# Minibinder mutations against a Francisella outer membrane protein

Target, an outer membrane protein from Francisella: MSKGGGTVVANLGYRFSESYAVEFVYQNFLVSQYNTTQVNNYFAGAAKYYYKINDYVTAYAAAGLGIGYTNINGIANQRNAPASYLATNNTWRGFAVFPVGVMFPIKYVDNLSLKVTYTYSISFSENSQNFVTSGLQYSF

Starting binder: DPDYVYVEFDDDGGYYSEIAIIAALLIIAVALARKIKKLKKKGDEDDEEEIEMLIQFLQDVIQTLKDEYGVNVDIDV

This is the structural model for those sequences.
Amino acid sequence: MSKGGGTVVANLGYRFSESYAVEFVYQNFLVSQYNTTQVNNYFAGAAKYYYKINDYVTAYAAAGLGIGYTNINGIANQRNAPASYLATNNTWRGFAVFPVGVMFPIKYVDNLSLKVTYTYSISFSENSQNFVTSGLQYSF
Amino acid sequence: DPDYVYVEFDDDGGYYSEIAIIAALLIIAVALARKIKKLKKKGDEDDEEEIEMLIQFLQDVIQTLKDEYGVNVDIDV
């Protein structure tokens, strides 16, 4: 179960073929636990594969690696809280990311798509994270 | 050179929804501005009605950014 908080994801990418792209991804997300707020800033590079299902739907999957910066603010209100929550700590962590999703072209504006993504990420030193996000993608 | 950009979000209590909506409106504004400039450069008289419609839409997006979110954008087409 995801611990409270939302997320925003932004990227810049280069689609060098009909099927393949590389992208740089930034993700900010919050986790609230133990009377603290954990702010995470993830930066990743990913390779992405596109599969056009039909004229209305394109699926994609990607794999990437990155680093994240975690800042924990507040004072934990439980004496058994993990050490990462017991004080204000700022740490860098490695992680892997595996987004999968679908895109739907928006008929009225060229090169603009609505997208929905499920992202699984796993930190080398902490628990995994899961996100379902929606948004827009524009091709120049 | 990058050739695509996206923004996505998952809202929990509204913090990210405002930022994500602003980013989405900015992406839409850039997409509209680029389409308008492309059509103007082409110079096809048949596109005149579409250009005017797109300019109106861009103006509406810019006004929404200003009125609803306090974001001032200066895009020249």

All structures and binding outcomes here are computed predictions, not laboratory measurements.

## p.Glu8Leu, p.Asp12Tyr and p.Ala31Met

In the starting binder, the first reference, strand residue Glu8 forms a salt bridge with target Lys115, loop residue Asp12 touches target Gly5, and helix residue Ala31 meets target Tyr138. The predicted interaction between the target and this variant suffers. No reliable pose emerges, so contacts cannot explain the loss. The reference stays, as it does unless a design improves on it.

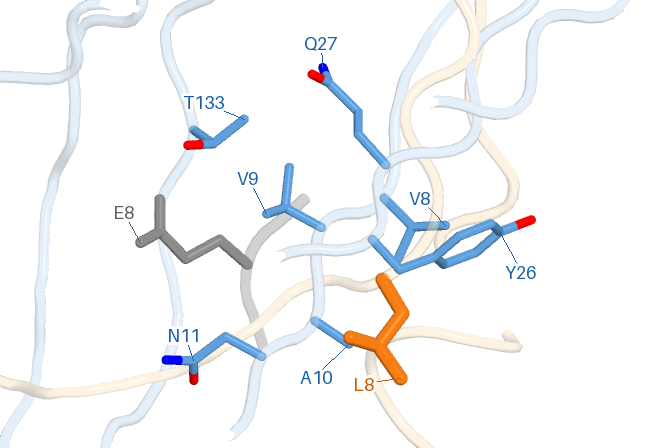
p.Glu8Leu, overlaid on the earlier pose near target Val9, Asn11 and Thr133, with the old side chain gray, the new one orange and target residues blue. These views use one predicted model apiece and draw its polar contacts as dashes; some don't hold up in repeat predictions, and the text doesn't count them.

## p.Asp3Asn and p.Val7Ile

Binder loop residue Asp3 contacts target Gly13, Tyr14, Arg15 and Phe140, while strand residue Val7 pairs with the backbone of target Leu136. Relative to the reference, this design is predicted to bind far better. Asn3 concentrates on target Phe140, and Ile7 adds packing against target Val8 and Ala10. Isoleucine's extra carbon plausibly covers that nonpolar patch better, though the mutations are not separated here. Both carry forward.

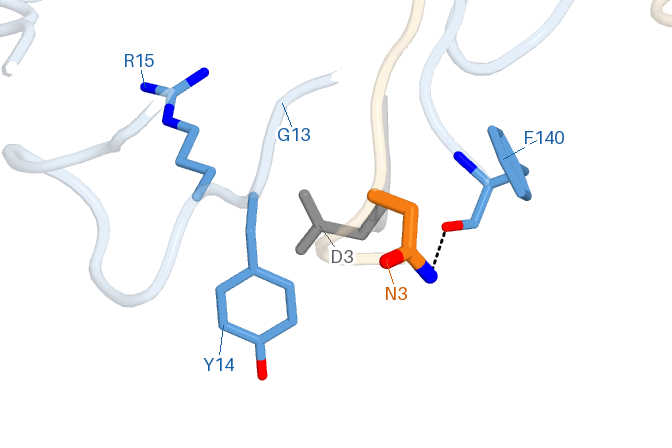
p.Asp3Asn beside target Gly13, Tyr14, Arg15 and Phe140.

## p.Tyr16Pro

Binder loop residue Tyr16 lies across target Gly6, Thr7 and Val8 and hydrogen-bonds to target Asn28. Predicted affinity shows little departure from the reference. Pro16 makes no lasting target contact, suggesting that the ring's contacts are dispensable. Tyrosine is retained.

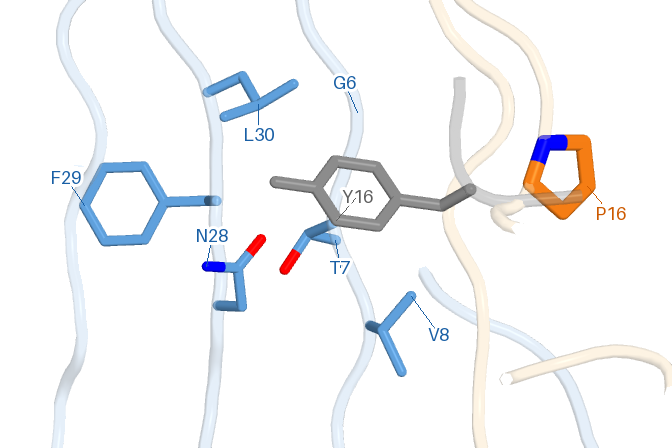
p.Tyr16Pro near target Gly6, Thr7, Val8 and Asn28.

## p.Asp10Glu, p.Asp11Ala and p.Asp12Ser

Where the binder strand ends, Asp10 pairs with target Thr7, Asp11 has no stable partner, and Asp12 touches target Gly5. Following these mutations, the binder is expected to bind more weakly. The strand slides by two residues: Glu10 takes over binder Glu8's salt bridge to target Lys115, Ala11 pairs with target Ser134, and Ser12 with target Thr7. No single mutation can be blamed.

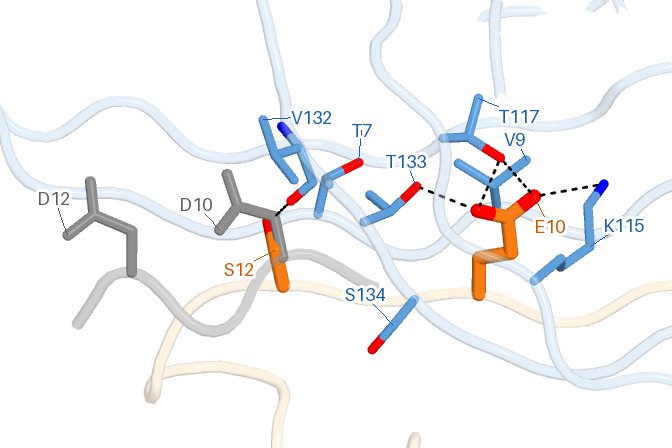
p.Asp10Glu and p.Asp12Ser near target Thr7, Lys115 and Thr133, with the old binder overlaid on the new pose.

## p.Ile7Leu

Binder Ile7 rests against target Val8 and Ala10. With leucine there, computed affinity decreases relative to the reference. Leu7 keeps the backbone bond to target Leu136 but loses the packing. Since valine also lacks it, the patch seems to need both isoleucine's length and its branching close to the backbone.

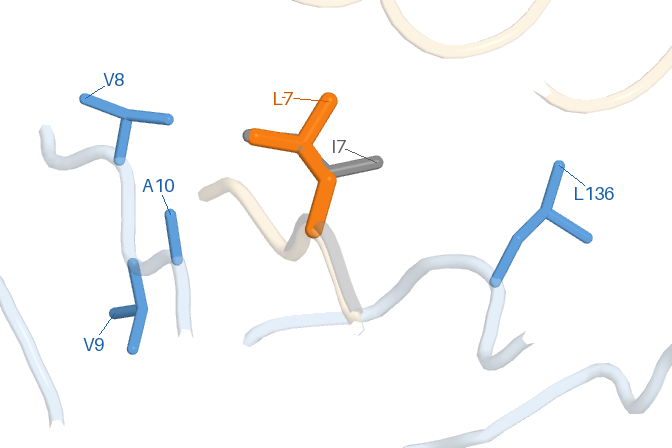
p.Ile7Leu beside target Val8, Ala10 and Leu136.

## p.Asn3Gly and p.Tyr16Phe

Binder Asn3 lies against target Phe140, and binder Tyr16 hydrogen-bonds to target Asn28. Under these mutations, modelled binding is worse. Gly3 retains only backbone pairing, while Phe16 loses the hydrogen bond and adds contact with target Phe29 and Leu30. Because position 16 tolerates proline, the missing asparagine side chain is the likelier cause.

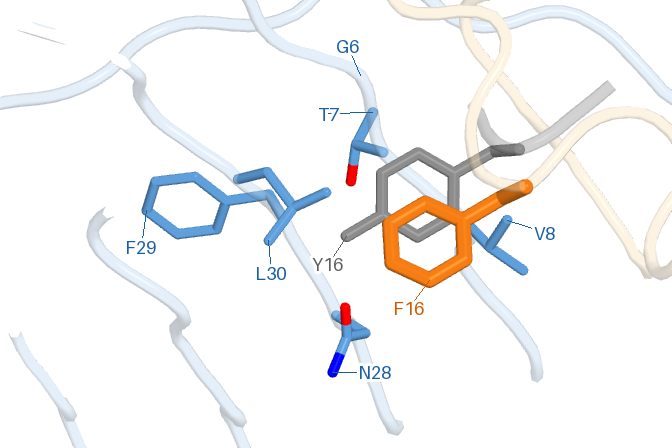
p.Tyr16Phe near target Asn28, Phe29 and Leu30.

## p.Tyr6Ser

Binder strand residue Tyr6 touches target Asn11, Lys115 and Gln137 and hydrogen-bonds to target Glu23. The predicted interaction is essentially unaffected. Ser6 keeps the backbone pairing with target Asn11 and offers it a side-chain hydrogen bond, which may offset losing the ring. Tyrosine stays.

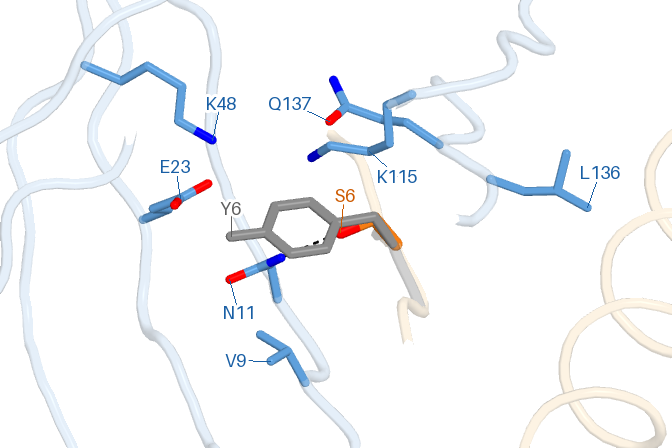
p.Tyr6Ser among target Asn11, Glu23, Lys115 and Gln137.

## p.Glu8Leu

Besides its salt bridge to target Lys115, binder Glu8 hydrogen-bonds to target Thr117 and Thr133. This design is predicted to bind about as well as the reference, and is not adopted. Leu8 loses those polar bonds but still pairs with target Val9 and touches target Lys115, Ser134 and Gly135. The charge appears optional, which casts suspicion on the first design's other two mutations.

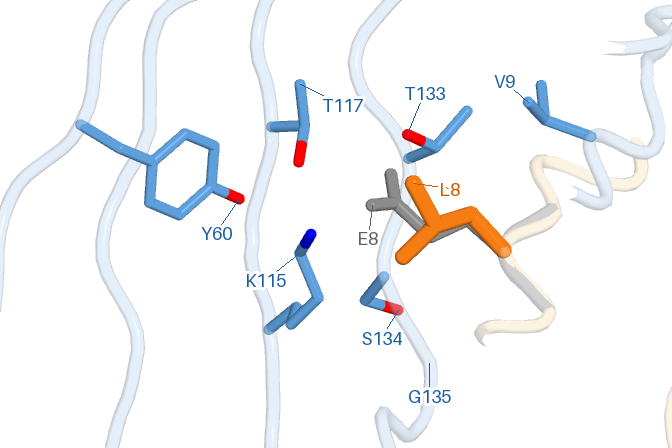
p.Glu8Leu beside target Lys115, Thr117 and Thr133.

## p.Glu8Phe, p.Ala31Ser and p.Arg34Glu

Binder Glu8 engages target Lys115, while Ala31 and Arg34 on the binder's first helix both contact target Tyr138. Computed affinity shows a steep decline from the reference. There is no dependable pose to inspect. A bulky ring on the strand or a disturbed helix contact could each be responsible.

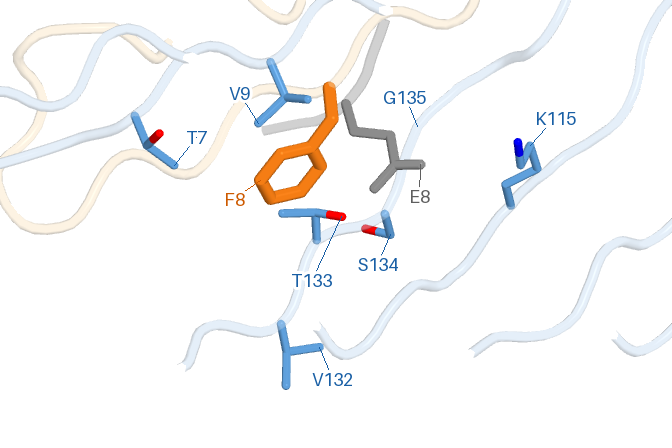
p.Glu8Phe near target Val9, Lys115 and Thr133.

## p.Asp1Ser, p.Tyr4Ser and p.Asp10His

In the binder's opening loop, Asp1 hydrogen-bonds to target Asn111, and Tyr4 covers a patch including target Tyr14, Glu23 and Gln137. Binder Asp10 pairs with target Thr7. Following these mutations, the binder is expected to bind about as strongly as before. Ser1 loses the hydrogen bond, Ser4 keeps only backbone pairing with target Gly13, and His10 adds contact with target Thr133. The backbone may matter more than these side chains. None is kept.

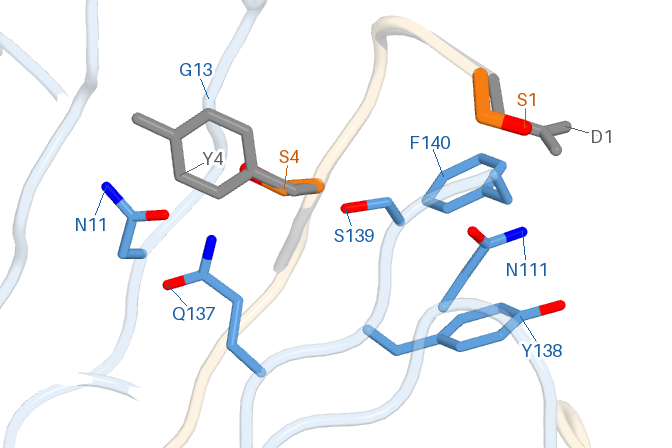
p.Tyr4Ser and p.Asp1Ser near target Gly13, Asn111 and Phe140.

## p.Glu8Lys, p.Asp10Asn and p.Ala31Leu

Binder Glu8, Asp10 and Ala31 contact target Lys115, Thr7 and Tyr138, respectively. For this variant, predicted affinity falls far below the reference. No trustworthy pose results. Lys8 might repel target Lys115, and Leu31 might crowd the helix contact, but neither is isolated.

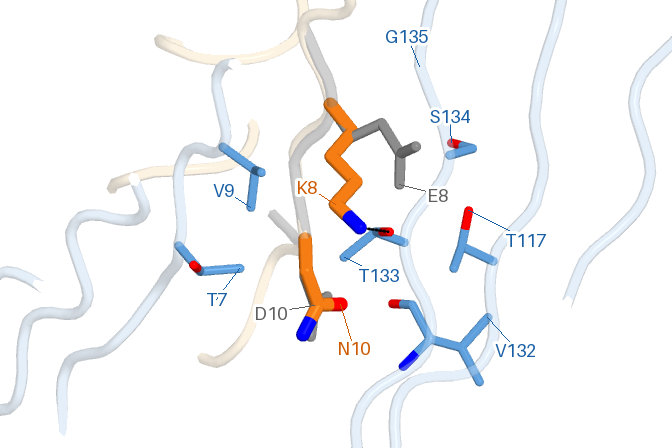
p.Glu8Lys and p.Asp10Asn near target Thr7, Val9 and Thr133.

## p.Tyr4Arg and p.Asp12Thr

Binder Tyr4 pairs with target Gly13 and hydrogen-bonds to target Glu23, while binder Asp12 touches target Gly5. Under these mutations, computed binding is worse. The pose moves, with Arg4 pairing with target Arg15 and Thr12 with target Thr7. Binder Asp1 lets go of target Asn111 and Phe140, but the contacts do not clearly explain the decline.

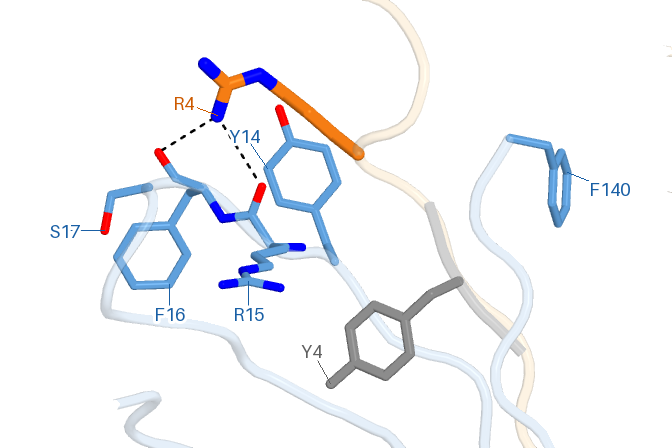
p.Tyr4Arg near target Tyr14, Arg15 and Phe16, with the old binder overlaid on the new pose.

## p.Asp10Glu, p.Lys35Gln and p.Glu50Ile

Binder Asp10 pairs with target Thr7, first-helix Lys35 forms a salt bridge with target Asp110, and second-helix Glu50 has no persistent contact. The predicted interaction benefits greatly. Glu10 reaches target Lys3 for a salt bridge, Gln35 touches target Val109 and hydrogen-bonds to the backbone of target Asp110, and Ile50 joins binder Met53 against target Tyr108. A longer acid and nonpolar cover for this target loop may both help. All three enter the new reference.

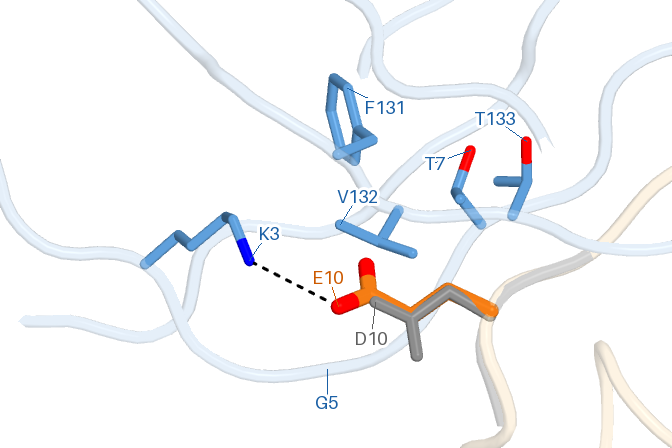
p.Asp10Glu beside target Lys3 and Thr7.

## p.Asp12Ser

Binder Asp12 now rests against target Gly6. Predicted affinity shows a large decline from the reference. Ser12 hydrogen-bonds to the backbone of target Thr7, and binder Tyr6 loses its packing against target Glu23. These changes hardly account for so large a loss, although every design replacing Asp12 has fared worse.

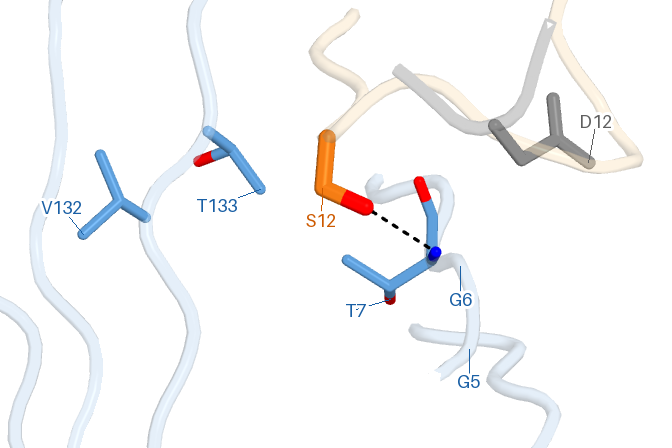
p.Asp12Ser near target Gly5, Gly6 and Thr7, with the old binder overlaid on the new pose.

## p.Tyr6Asp and p.Ala31Trp

Binder Tyr6 hydrogen-bonds to target Glu23, and binder Ala31 nestles against target Leu112 and Tyr138. Following these mutations, the binder is expected to bind much more weakly. In an altered pose, Asp6 forms a salt bridge with target Lys115 but sits near the negative target Glu23, while Trp31 finds no stable contact. Charge repulsion and excess bulk are both plausible causes.

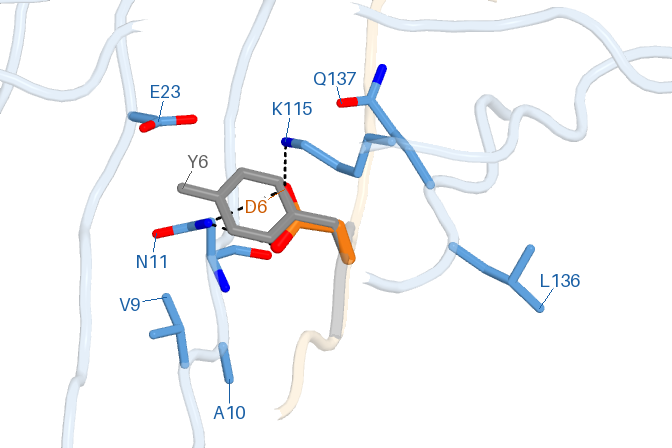
p.Tyr6Asp among target Asn11, Glu23 and Lys115.

## p.Ala24Arg, p.Gln35Tyr and p.Leu54Met

On the binder helices, Ala24 grazes target Leu136, Gln35 bonds to the backbone of target Asp110, and Leu54 brushes target Tyr108 and Val109. This variant's modelled affinity drops sharply relative to the reference. Arg24 meets target Leu136, and Tyr35 and Met54 meet target Tyr108, but position 35's hydrogen bond and binder Met53's contact disappear. The new side chains may disturb the helices' fit.

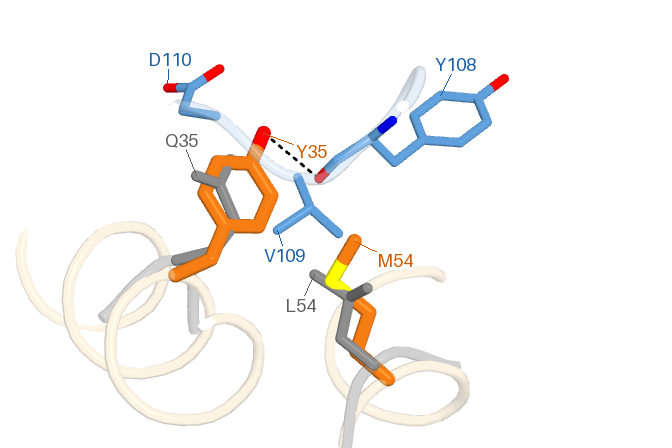
p.Gln35Tyr and p.Leu54Met beside target Tyr108, Val109 and Asp110.

## p.Asp1Glu, p.Phe9Tyr and p.Leu54Gly

Binder Asp1 hydrogen-bonds to target Asn111, strand residue Phe9 pairs with target Ser134, and Leu54 only skims the target. Under these mutations, predicted binding is far worse. Glu1 loses the hydrogen bond, Tyr9 adds contact with target Val8, and Gly54 has no lasting partner. Binder Ile50 and Met53 both leave target Tyr108, perhaps because glycine destabilizes their helix.

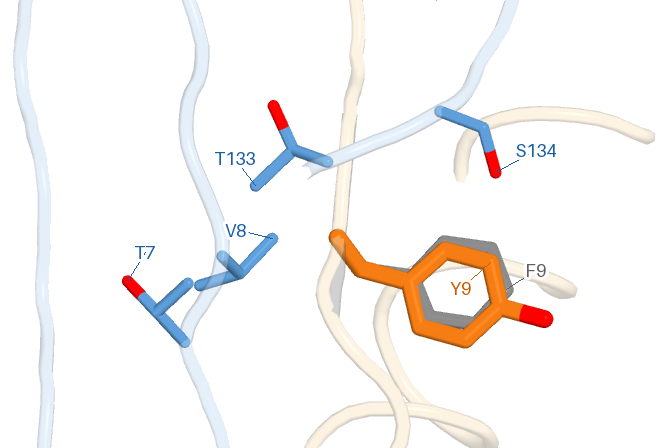
p.Phe9Tyr near target Val8 and Ser134.

## p.Tyr4Pro

Binder Tyr4 pairs with target Gly13 and spreads over target Tyr14, Arg15, Ala21 and Glu23. The predicted interaction benefits, and the mutation is kept. Pro4 touches target Tyr14 and pairs with target Arg15 as the strand slips by two residues. Binder Tyr6 inherits the old Tyr4 site, and binder Glu10 the old Glu8 site. Proline's rigidity may favor this alignment; slippage alone is no explanation, since similar shifts accompany earlier losses.

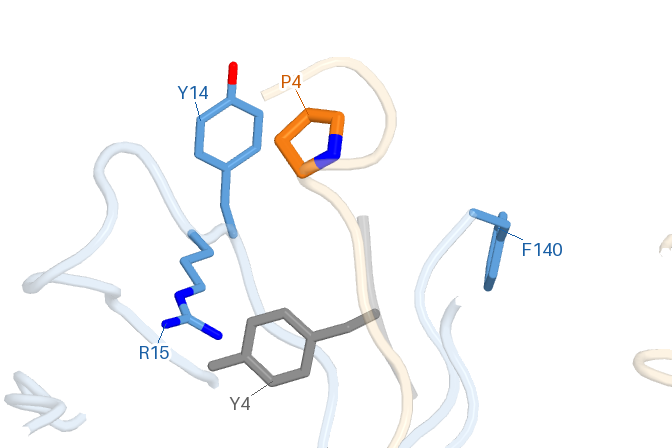
p.Tyr4Pro near target Tyr14, Arg15 and Phe140, with the old binder overlaid on the new pose.

## The resulting binder

The best design carries p.Asp3Asn, p.Tyr4Pro, p.Val7Ile, p.Asp10Glu, p.Lys35Gln and p.Glu50Ile. Its interface is confidently modelled, and it is predicted to bind far better than the start.

Final sequence: DPNPVYIEFEDDGGYYSEIAIIAALLIIAVALARQIKKLKKKGDEDDEEIIEMLIQFLQDVIQTLKDEYGVNVDIDV

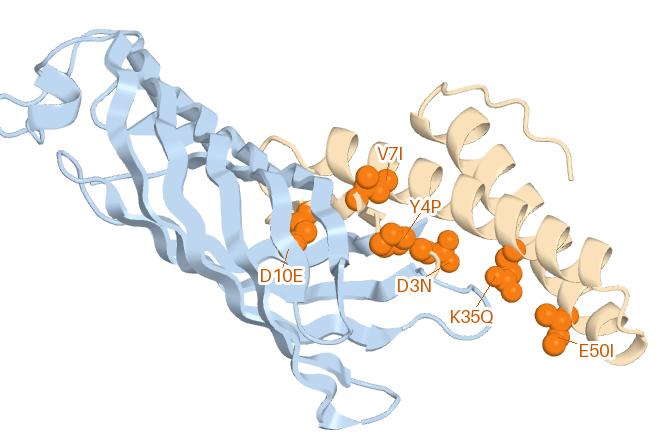
The final complex, with the target pale blue, the binder pale orange and side chains that differ from the start as orange spheres.

## What the predictions favor

The predictions favor a binder strand whose backbone pairs with two target stretches, Thr7 to Arg15 and Ser134 to Phe140. In the final alignment, nonpolar binder Val5, Ile7 and Phe9 cover target Tyr14, Phe140, Val8 and Ala10. On the other face, binder Tyr6 bonds to target Glu23, and the binder's acidic Glu8 and Glu10 meet target Lys115. Binder Asn3, Pro4 and Asp12 are the preferred flanking residues. Tolerance at positions 6 and 8 is seen only in the earlier alignment.

On the helices, the favored combination is a small Ala31 against target Leu112 and Tyr138, hydrogen-bonding Arg34 and Gln35 at target Tyr138 and Asp110, and nonpolar Ile50 and Met53 on target Tyr108.

The predictions argue against leucine at binder position 7 and serine at 12. Replacing binder Ala31 or Leu54, removing the side chain at 3, or placing like charges near target Glu23 or Lys115 also looks risky, though that evidence comes only from combined mutations, and the final Glu8 tolerates nearby target Glu23 while bridging target Lys48 and Lys115.